Fitting a minibinder to a Methanobrevibacter aldolase family protein

The surface this binder covers is mostly helical, with aromatic and aliphatic side chains in the middle and lysines and polar loop residues around them. It belongs to a class II aldolase/adducin family protein from Methanobrevibacter, and the 65-residue minibinder lays two helices across it.

Target sequence: MNDDVSKLIEVCNNIYDRQLVSGKSGNVSIRLGDYIAITPTLKPINGLNEKEIVLVDMDGNSLTNGDPSSEVGMHLGIYKKRDDINAIIHTHSPYATGFSFNYEKLKILEDYSKFYNINLSSVDYENPGSKELALKASEKIIKNDALILKKHGILCAGKNLKETESLIIFIEESAKTKFISIMLNSVKDIE

Starting binder sequence: RRSNVNEELLEEIQSLREGFLAQEKEELEEGDPNSPYFREIQEAIGLSTTAIAKVKAVLAEQAAQ

Computed backbone of the complex, before any changes:
């Protein structure tokens, strides 16, 4: 329990240090048997202490003090669809999110991820925290490891925190690499 | 694929830049404009602005030939 929550907090600090979140954006959860531990709403995810992590049952009831992330419905929906998923990380990763505003360029990221055996897909925009977003994300995750939430952010789901953290970092680094490649090689293609 | 490639490239870069501009607008309204996170978005806008200028200059040179 406490070791798992400490690792959740460490991941939250890492994704903050990597500039994948800003302000109070982003949320991380882990499955702990019949309930989840999730980051709180309206607080920066860096520098959290264990008492600020919220335990929530699969019906959405908080088992501890504090209010869970506004995206808790999306996290729970995903855990209900995939028993093999034990960690979920959602960020507003700047380069991957920036790509998501341009429909035609998402294919580049999906194809690049597939080359590395990562199933990346996308979900059309829904209001953050909405039931509609949770339903669409939980349906799409069935065949995917990661989702681009168009005009919103990125979500990764995995068997543990370590793998899920590596995946969300890889997706953002891939997006940045592809963006920079397009920008720096534009003149070369002219020749 | 010479001039058509350059025009397609220009459209691609403009579309990417528009995405980062939309993200910048959201961060100015909802986020922290002084954060390193916001700086990443501004750097993407800057890179695409420079790339647009370069491609436009080449297209203008080709039209003059």
């Amino acid at each position: 329990m406490n070791d798992d929550v400490s690792k959740l907090i460490e991941v939250c600090n890492n994704i903050y240090d990597r500039q994948l979140v800003s302000g109070k954006s982003g949320n991380v959860s882990i499955r702990l048997g019949d309930y989840i531990a999730i980051t709180p709403t309206l607080k920066p995810i860096n520098g959290l202490n264990e008492k600020e992590i919220v335990l929530v049952d699969m019906d959405g009831n908080s088992l501890t003090n504090g209010d869970p992330s506004s995206e808790v419905g999306m996290h729970l929906g995903i855990y209900k669809k995939r028993d093999d998923i034990n960690a979920i990380i959602h960020t507003h990763s700047p380069y991957a999110t920036g790509f998501s505003f341009n429909y035609e360029k998402l294919k580049i990221l999906e194809d690049y991820s597939k080359f590395y055996n990562i199933n990346l897909s996308s979900v059309d925009y829904e209001n953050p925290g909405s039931k509609e977003l949770a339903l669409k994300a939980s349906e799409k995750i069935i065949k995917n490891d990661a989702l681009i939430l168009k005009k919103h952010g990125i979500l990764c789901a995995g068997k543990n925190l370590k793998e899920t953290e590596s995946l969300i970092i890889f997706i953002e680094e891939s997006a940045k690499t592809k963006f920079i490649s397009i920008m720096l090689n534009s003149v070369k293609d002219i020749e | 694929r010479r001039s058509n490639v350059n025009e397609e490239l220009l459209e691609e870069i403009q579309s990417l830049r528009e995405g980062f501009l939309a993200q910048e607008k959201e961060e100015l309204e909802e986020g922290d404009p002084n954060s390193p996170y916001f700086r990443e978005i501004q750097e993407a806008i800057g890179l695409s602005t420079t790339a647009i200028a370069k491609v436009k200059a080449v297209l203008a040179e080709q039209a003059a030939q």

All structures here are computed, and every verdict on binding is a prediction drawn from them, not a measurement. Each mutant edits the current lead, the best binder so far, beginning with the starting design.

Problem: Does the Glu40Phe mutant bind less or more avidly than the current lead?

Solution: Far less avidly, by prediction. On the binder's second helix, Glu40 rests against target Pro94 and forms a salt bridge with target Lys176. Phenylalanine cannot supply that charge, a plausible cost, though the mutant has no reliable pose to inspect.

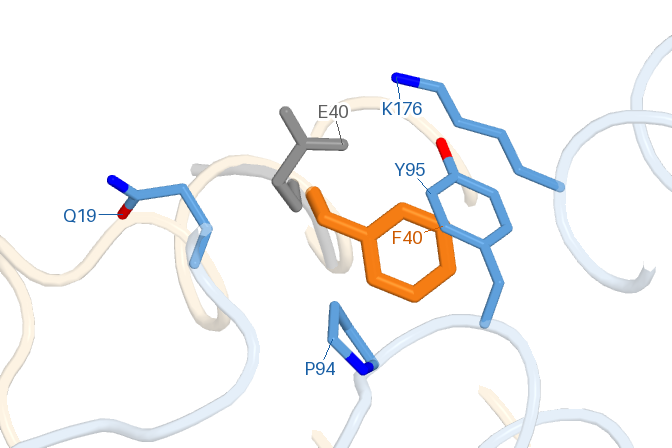
Glu40Phe overlaid on the lead's pose near target Pro94, Tyr95 and Lys176, with the old side chain gray, the new one orange and target residues blue. In every panel, a dashed line is a polar contact in that particular model; a bond that most other predictions lack is treated as absent in the text.

Problem: What are Glu12Arg, Ala44Ser and Val55Tyr likely to do to binding?

Solution: Diminish it greatly, in the model. The lead's Glu12 pairs with target Lys105, Ala44 sits against target Tyr95 and Phe179, and Val55 grazes target Ser186 and Ile190. The mutant cannot be placed with confidence, and charge reversal, added polarity or added bulk could each be responsible.

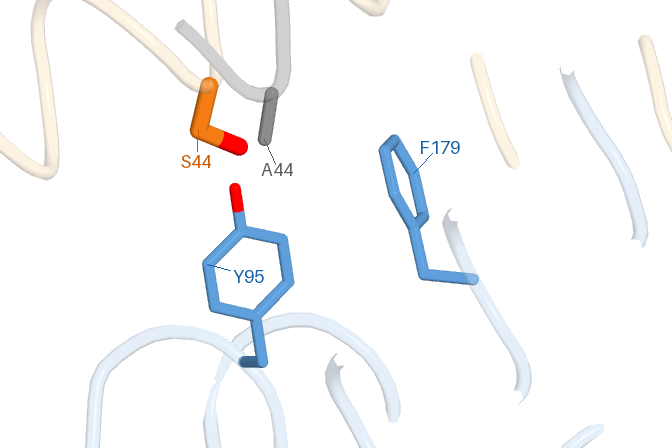
Ala44Ser overlaid on the lead's pose beside target Tyr95 and Phe179.

Problem: Would Leu16Gly, Glu26Gln and Glu40Lys help or hurt the interaction?

Solution: They are predicted to hurt badly, leaving no dependable pose. Leu16, on the binder's first helix, nestles among target Phe99, Lys105, Phe179, Ile182 and Met183, whereas Glu26 is peripheral. Glycine removes that hydrophobic filling, and Lys40 would face a like charge in target Lys176, but the effects cannot be separated.

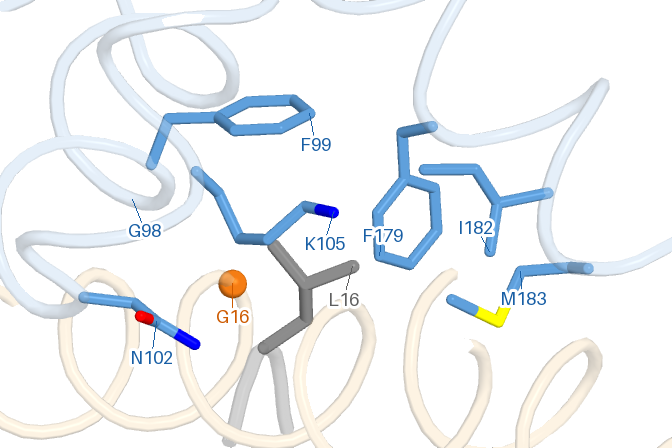
Leu16Gly overlaid on the lead's pose among target Phe99, Phe179, Ile182 and Met183.

Problem: What do Leu9Tyr, Tyr37Asn and Glu40Arg do to the strength of the complex?

Solution: They weaken the modelled complex sharply, and its arrangement becomes uncertain. The lead's Leu9 touches target Ser186, while Tyr37 lies across target Leu20, Val21, Ser22, His92 and Pro94 and hydrogen-bonds to that histidine's backbone. Asparagine probably covers too little of this patch, and arginine reverses the charge facing target Lys176, so no single edit takes the blame.

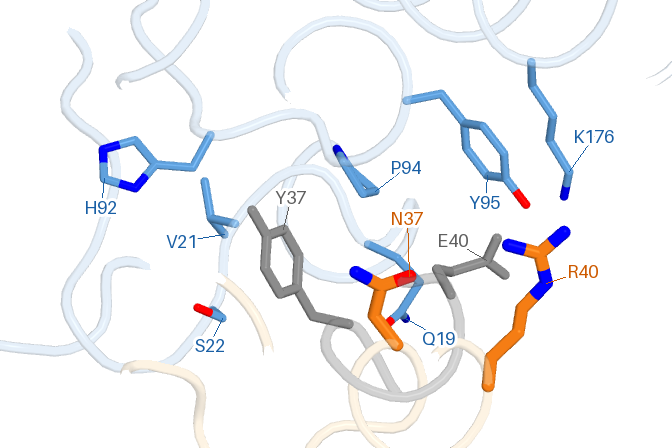
Tyr37Asn and Glu40Arg overlaid on the lead's pose near target Ser22, His92 and Lys176.

Problem: If Phe20Trp were adopted, would it be worth keeping?

Solution: No, predicted binding declines steeply. Phe20, on the binder's first helix, fits against target Tyr95, Gly98 and Phe179. Tryptophan is also aromatic, so its larger ring may be the trouble, although no trustworthy pose emerges to confirm this.

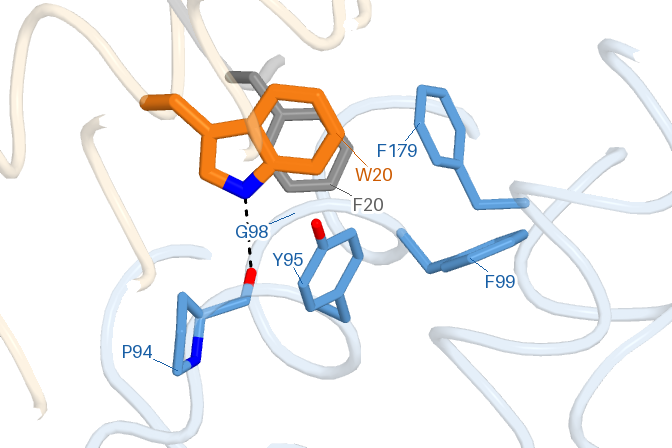
Phe20Trp beside target Tyr95, Gly98 and Phe179.

Problem: Is binding enhanced by Glu12Lys?

Solution: No, it is predicted to be greatly diminished. The edit replaces the first-helix partner of target Lys105 with another positive charge. Repulsion is a reasonable inference, also consistent with the earlier Glu12Arg mutant, but the binder's placement is unresolved.

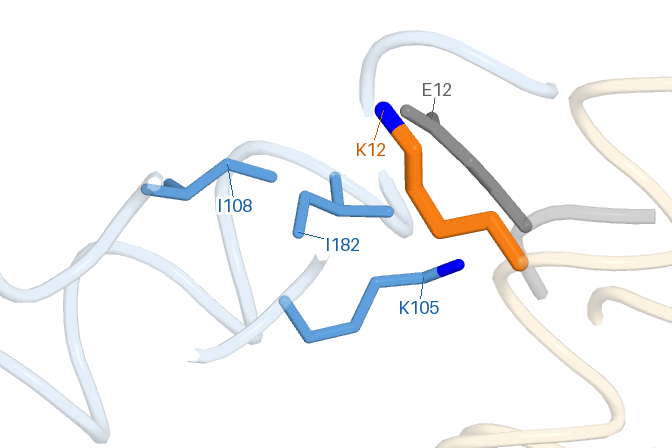
Glu12Lys near target Lys105, Ile108 and Ile182.

Problem: Does the Ser15Leu mutant bind less or more avidly than the current lead?

Solution: More avidly, the model predicts. Ser15 on the first helix only brushes target Asn102, while leucine reaches far enough to lie against it, probably burying more surface. Elsewhere, target Pro94 gains contact with binder Phe20 and loses it with Glu40, and binder Val58 meets target Val187. Ser15Leu is carried forward.

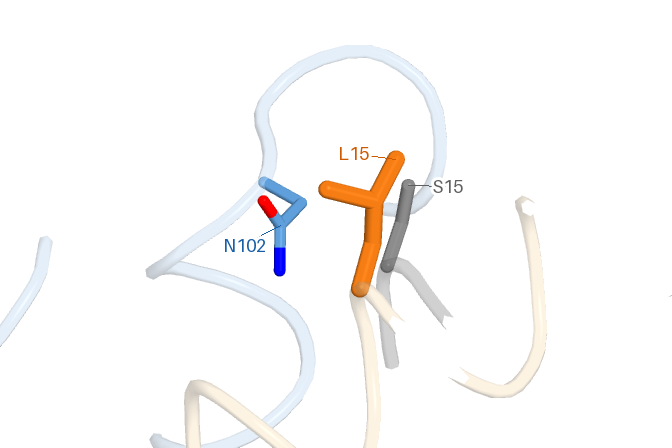
Ser15Leu next to target Asn102.

Problem: What is Ser48Leu likely to do to binding?

Solution: The expected result is a large loss. Ser48, on the second helix, already touches target Met183. Leucine suits methionine chemically, but there may be no room for it, and the mutant finds no convincing pose.

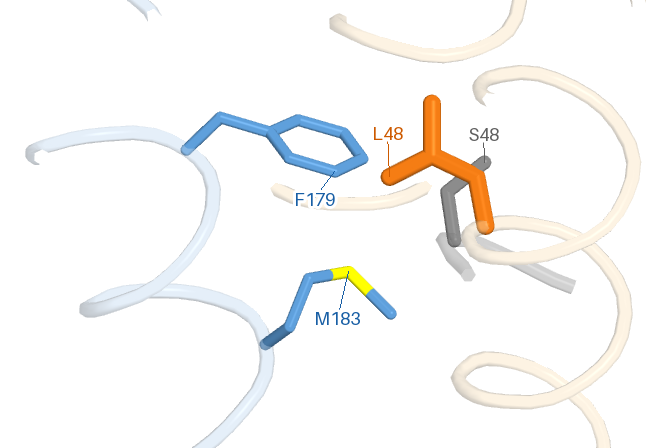
Ser48Leu beside target Phe179 and Met183.

Problem: Would Ile13Leu help or hurt the interaction?

Solution: Hurt, by a plain predicted margin. The first helix's Ile13 contacts target Met183 and Ser186, and leucine keeps only the methionine. Binder Leu16, Phe20 and Ala51 also lose touch with target Phe179, Pro94 and Met183, respectively. New hydrogen bonds from binder Gln23 and Glu27 apparently do not compensate, suggesting that isoleucine's branching helps seat its neighbours.

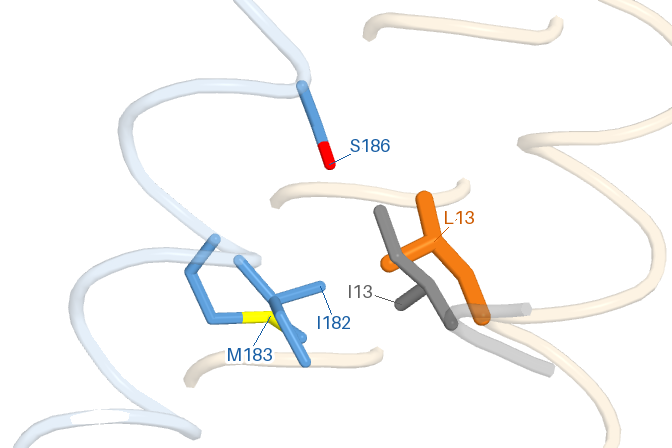
Ile13Leu near target Ile182, Met183 and Ser186.

Problem: What do Leu9Met, Glu40Asp and Ala44Ile do to the strength of the complex?

Solution: They weaken it severely in the prediction, with no settled pose. Methionine changes the side chain at target Ser186, aspartate shortens the reach toward target Lys176, and isoleucine adds bulk against target Tyr95 and Phe179. Keeping the negative charge is not enough in this combination.

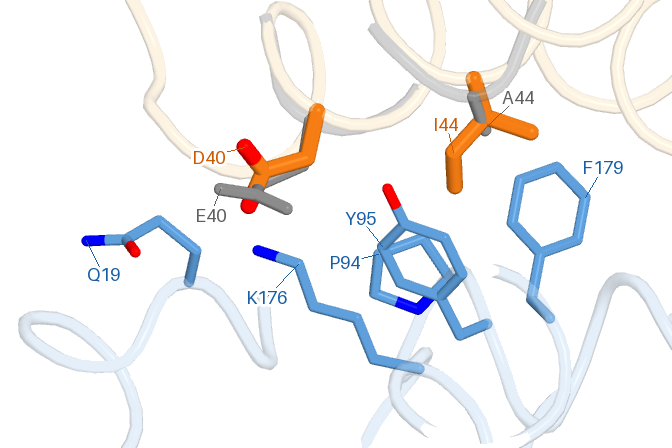
Glu40Asp and Ala44Ile overlaid on the lead's pose near target Tyr95, Lys176 and Phe179.

Problem: If Leu16Tyr were adopted, would it be worth keeping?

Solution: No, computed binding falls a long way. Leu16 now sits among target Phe99, Lys105, Phe179 and Ile182. A rigid ring tipped with a hydroxyl may fit this largely greasy hollow poorly, though the mutant's own contacts are uncertain.

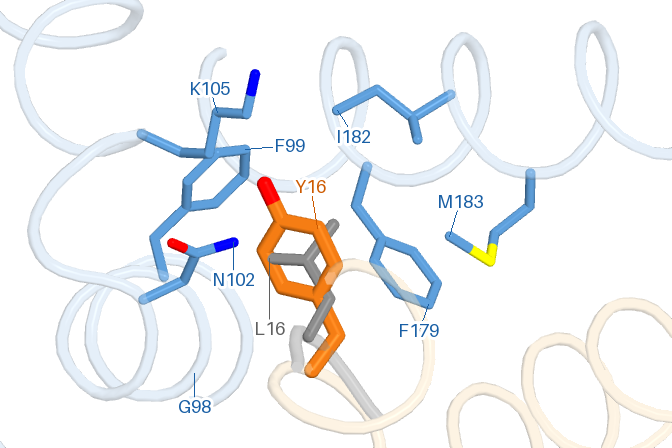
Leu16Tyr among target Phe99, Lys105, Phe179 and Ile182.

Problem: Is binding enhanced by Ala44Trp?

Solution: No, it is strongly diminished in the model, which yields no reliable pose. Alanine's methyl group already reaches target Tyr95 and Phe179, so tryptophan would probably hold the second helix away from them.

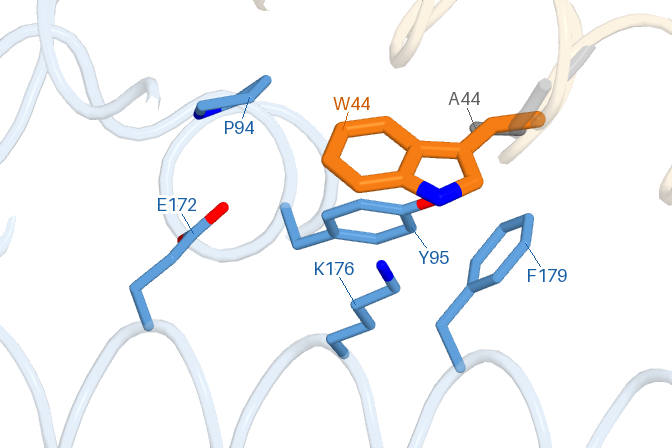
Ala44Trp overlaid on the lead's pose near target Tyr95, Lys176 and Phe179.

Problem: Does the Gln23Met mutant bind less or more avidly than the current lead?

Solution: More avidly, by prediction. The first helix's Gln23 lies against target Pro94, Thr97 and Phe101 and hydrogen-bonds to the proline's backbone. Methionine gives up that bond but keeps the same neighbours, suggesting that this mostly nonpolar patch prefers a nonpolar partner. Gln23Met joins Ser15Leu in the current lead.

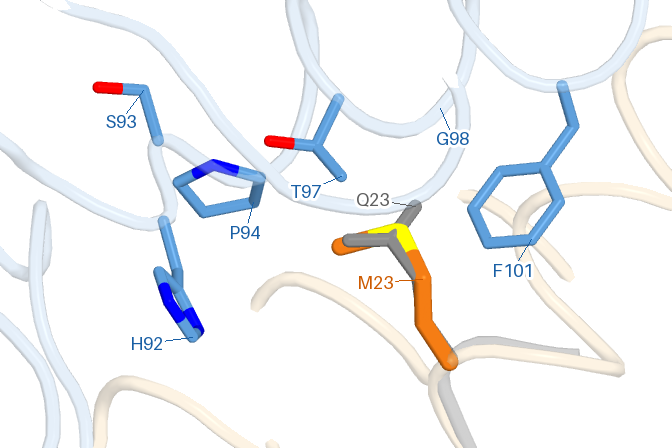
Gln23Met beside target Pro94, Thr97 and Phe101.

Problem: What are Asn6Ser, Leu47Tyr and Ala51Gly likely to do to binding?

Solution: They are expected to diminish it greatly. Ser6, in a binder loop, picks up target Ile190, and Tyr47 keeps leucine's contact with target Phe179, but Gly51 loses alanine's contact with target Met183. Glycine may also loosen the second helix. These modest contact changes alone do not explain so large a drop.

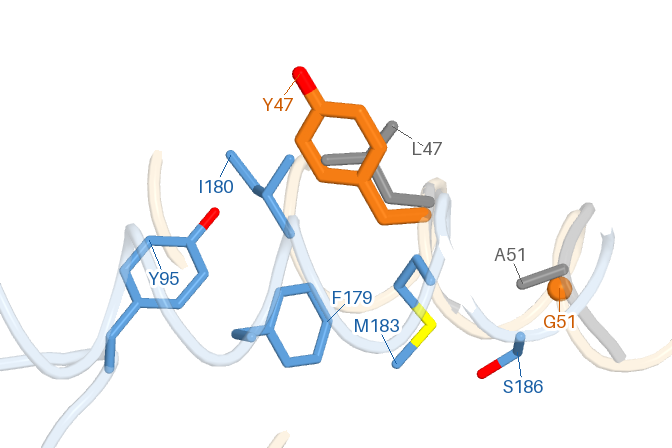
Leu47Tyr and Ala51Gly near target Phe179 and Met183.

Problem: Would Asn4Val, Glu12Gln and Gly19Ala help or hurt the interaction?

Solution: Help, according to the prediction. In the binder's opening loop, Val4 reaches target Asn185, where asparagine had no lasting contact. Glu12 by now only skims target Leu106 and Ile182, and glutamine settles against that leucine. Ala19 adds a methyl group against target Gly98 and Phe101, which glycine hardly reached, and may steady the first helix. Binder Glu40 also gains a hydrogen bond to target Tyr95. No edit can be credited alone, and all three are carried forward.

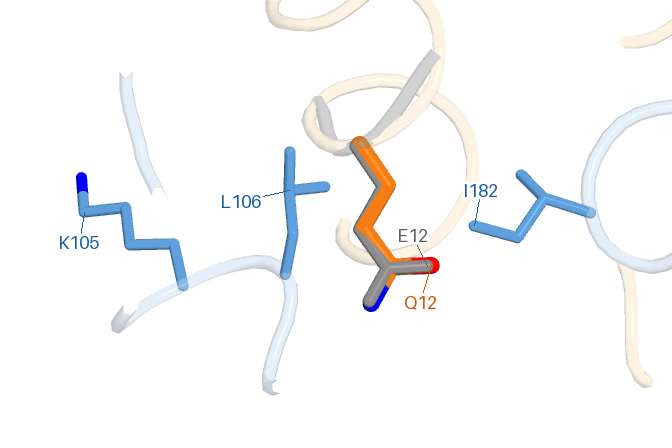
Glu12Gln near target Lys105, Leu106 and Ile182.

Problem: What does Leu16Asp do to the strength of the complex?

Solution: It greatly weakens the modelled complex. Aspartate forms a salt bridge with target Lys105, hydrogen-bonds to target Asn102 and touches target Met183, but abandons leucine's contacts with target Phe99, Leu106, Phe179 and Ile182. Binder Glu11 also loses its own bridge to that lysine. The new polar bonds seem a poor trade for hydrophobic burial.

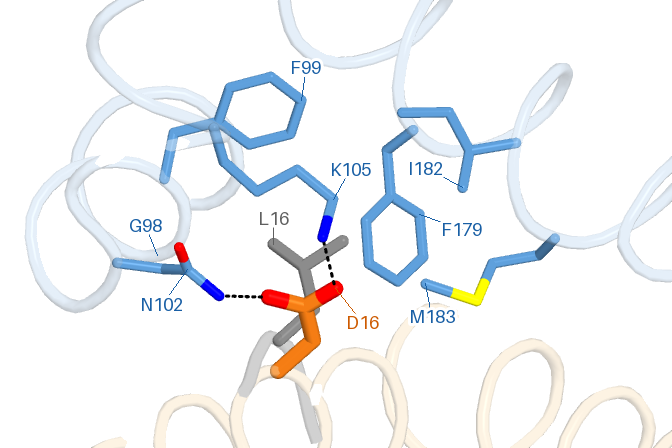
Leu16Asp among target Phe99, Asn102, Lys105 and Phe179.

Problem: If Leu16Met were adopted, would it be worth keeping?

Solution: No, predicted binding drops sharply and the pose becomes doubtful. Methionine is hydrophobic and similar in volume, but unbranched and more flexible. The hollow between target Phe99 and Phe179 appears to need leucine's shape as well as its greasiness.

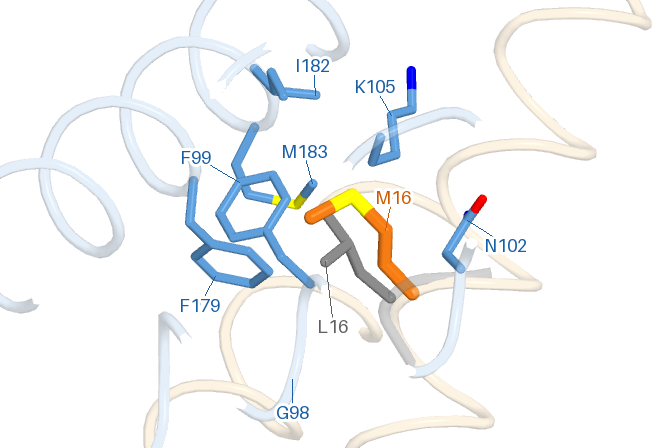
Leu16Met among target Phe99, Phe179 and Ile182.

Problem: Is binding enhanced by Leu16Asn, Ala19Met and Glu40Tyr?

Solution: No, it is predicted to be much diminished, and the binder shifts. Of leucine's partners, Asn16 keeps only target Phe179, while Met19 retains alanine's and adds target Lys151. Tyr40 spreads over more surface and hydrogen-bonds to target Glu172, but forfeits the salt bridge to target Lys176 and the hydrogen bond to target Tyr95. The losses at binder positions 16 and 40 could both matter.

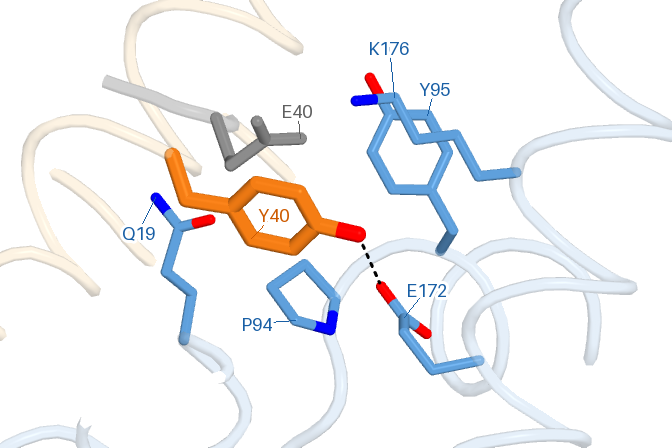
Glu40Tyr near target Tyr95, Glu172 and Lys176.

The best design overall carries Asn4Val, Glu12Gln, Ser15Leu, Gly19Ala and Gln23Met. It is predicted to bind far better than the start, with a confidently modelled interface.

Final binder sequence: RRSVVNEELLEQIQLLREAFLAMEKEELEEGDPNSPYFREIQEAIGLSTTAIAKVKAVLAEQAAQ

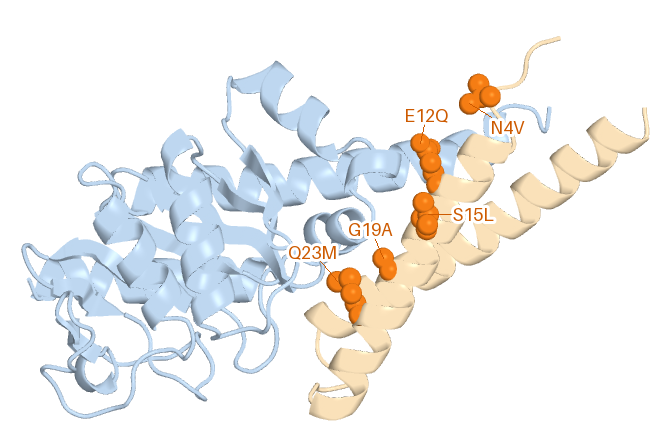
The final complex, with the target pale blue, the binder pale orange and side chains that differ from the start as orange spheres.

For this target, the predictions favor a closely fitted hydrophobic first helix: Leu16 among target Phe99, Leu106, Phe179 and Ile182, Phe20 against target Tyr95 and Gly98, and Ile13 on target Met183. Around that core they favor nonpolar Leu15 and Met23 on the binder, plus Val4, Gln12 and Ala19 as a group.

On the second helix, they favor glutamate at position 40 facing target Lys176, and small side chains at 44 and 48. Binder Tyr37 covers the target's loops, though it is never edited alone. The changes to avoid are any of the tested replacements for binder Leu16, extra bulk at 20, 44 or 48, a positive charge at 12, and loss of the glutamate at 40.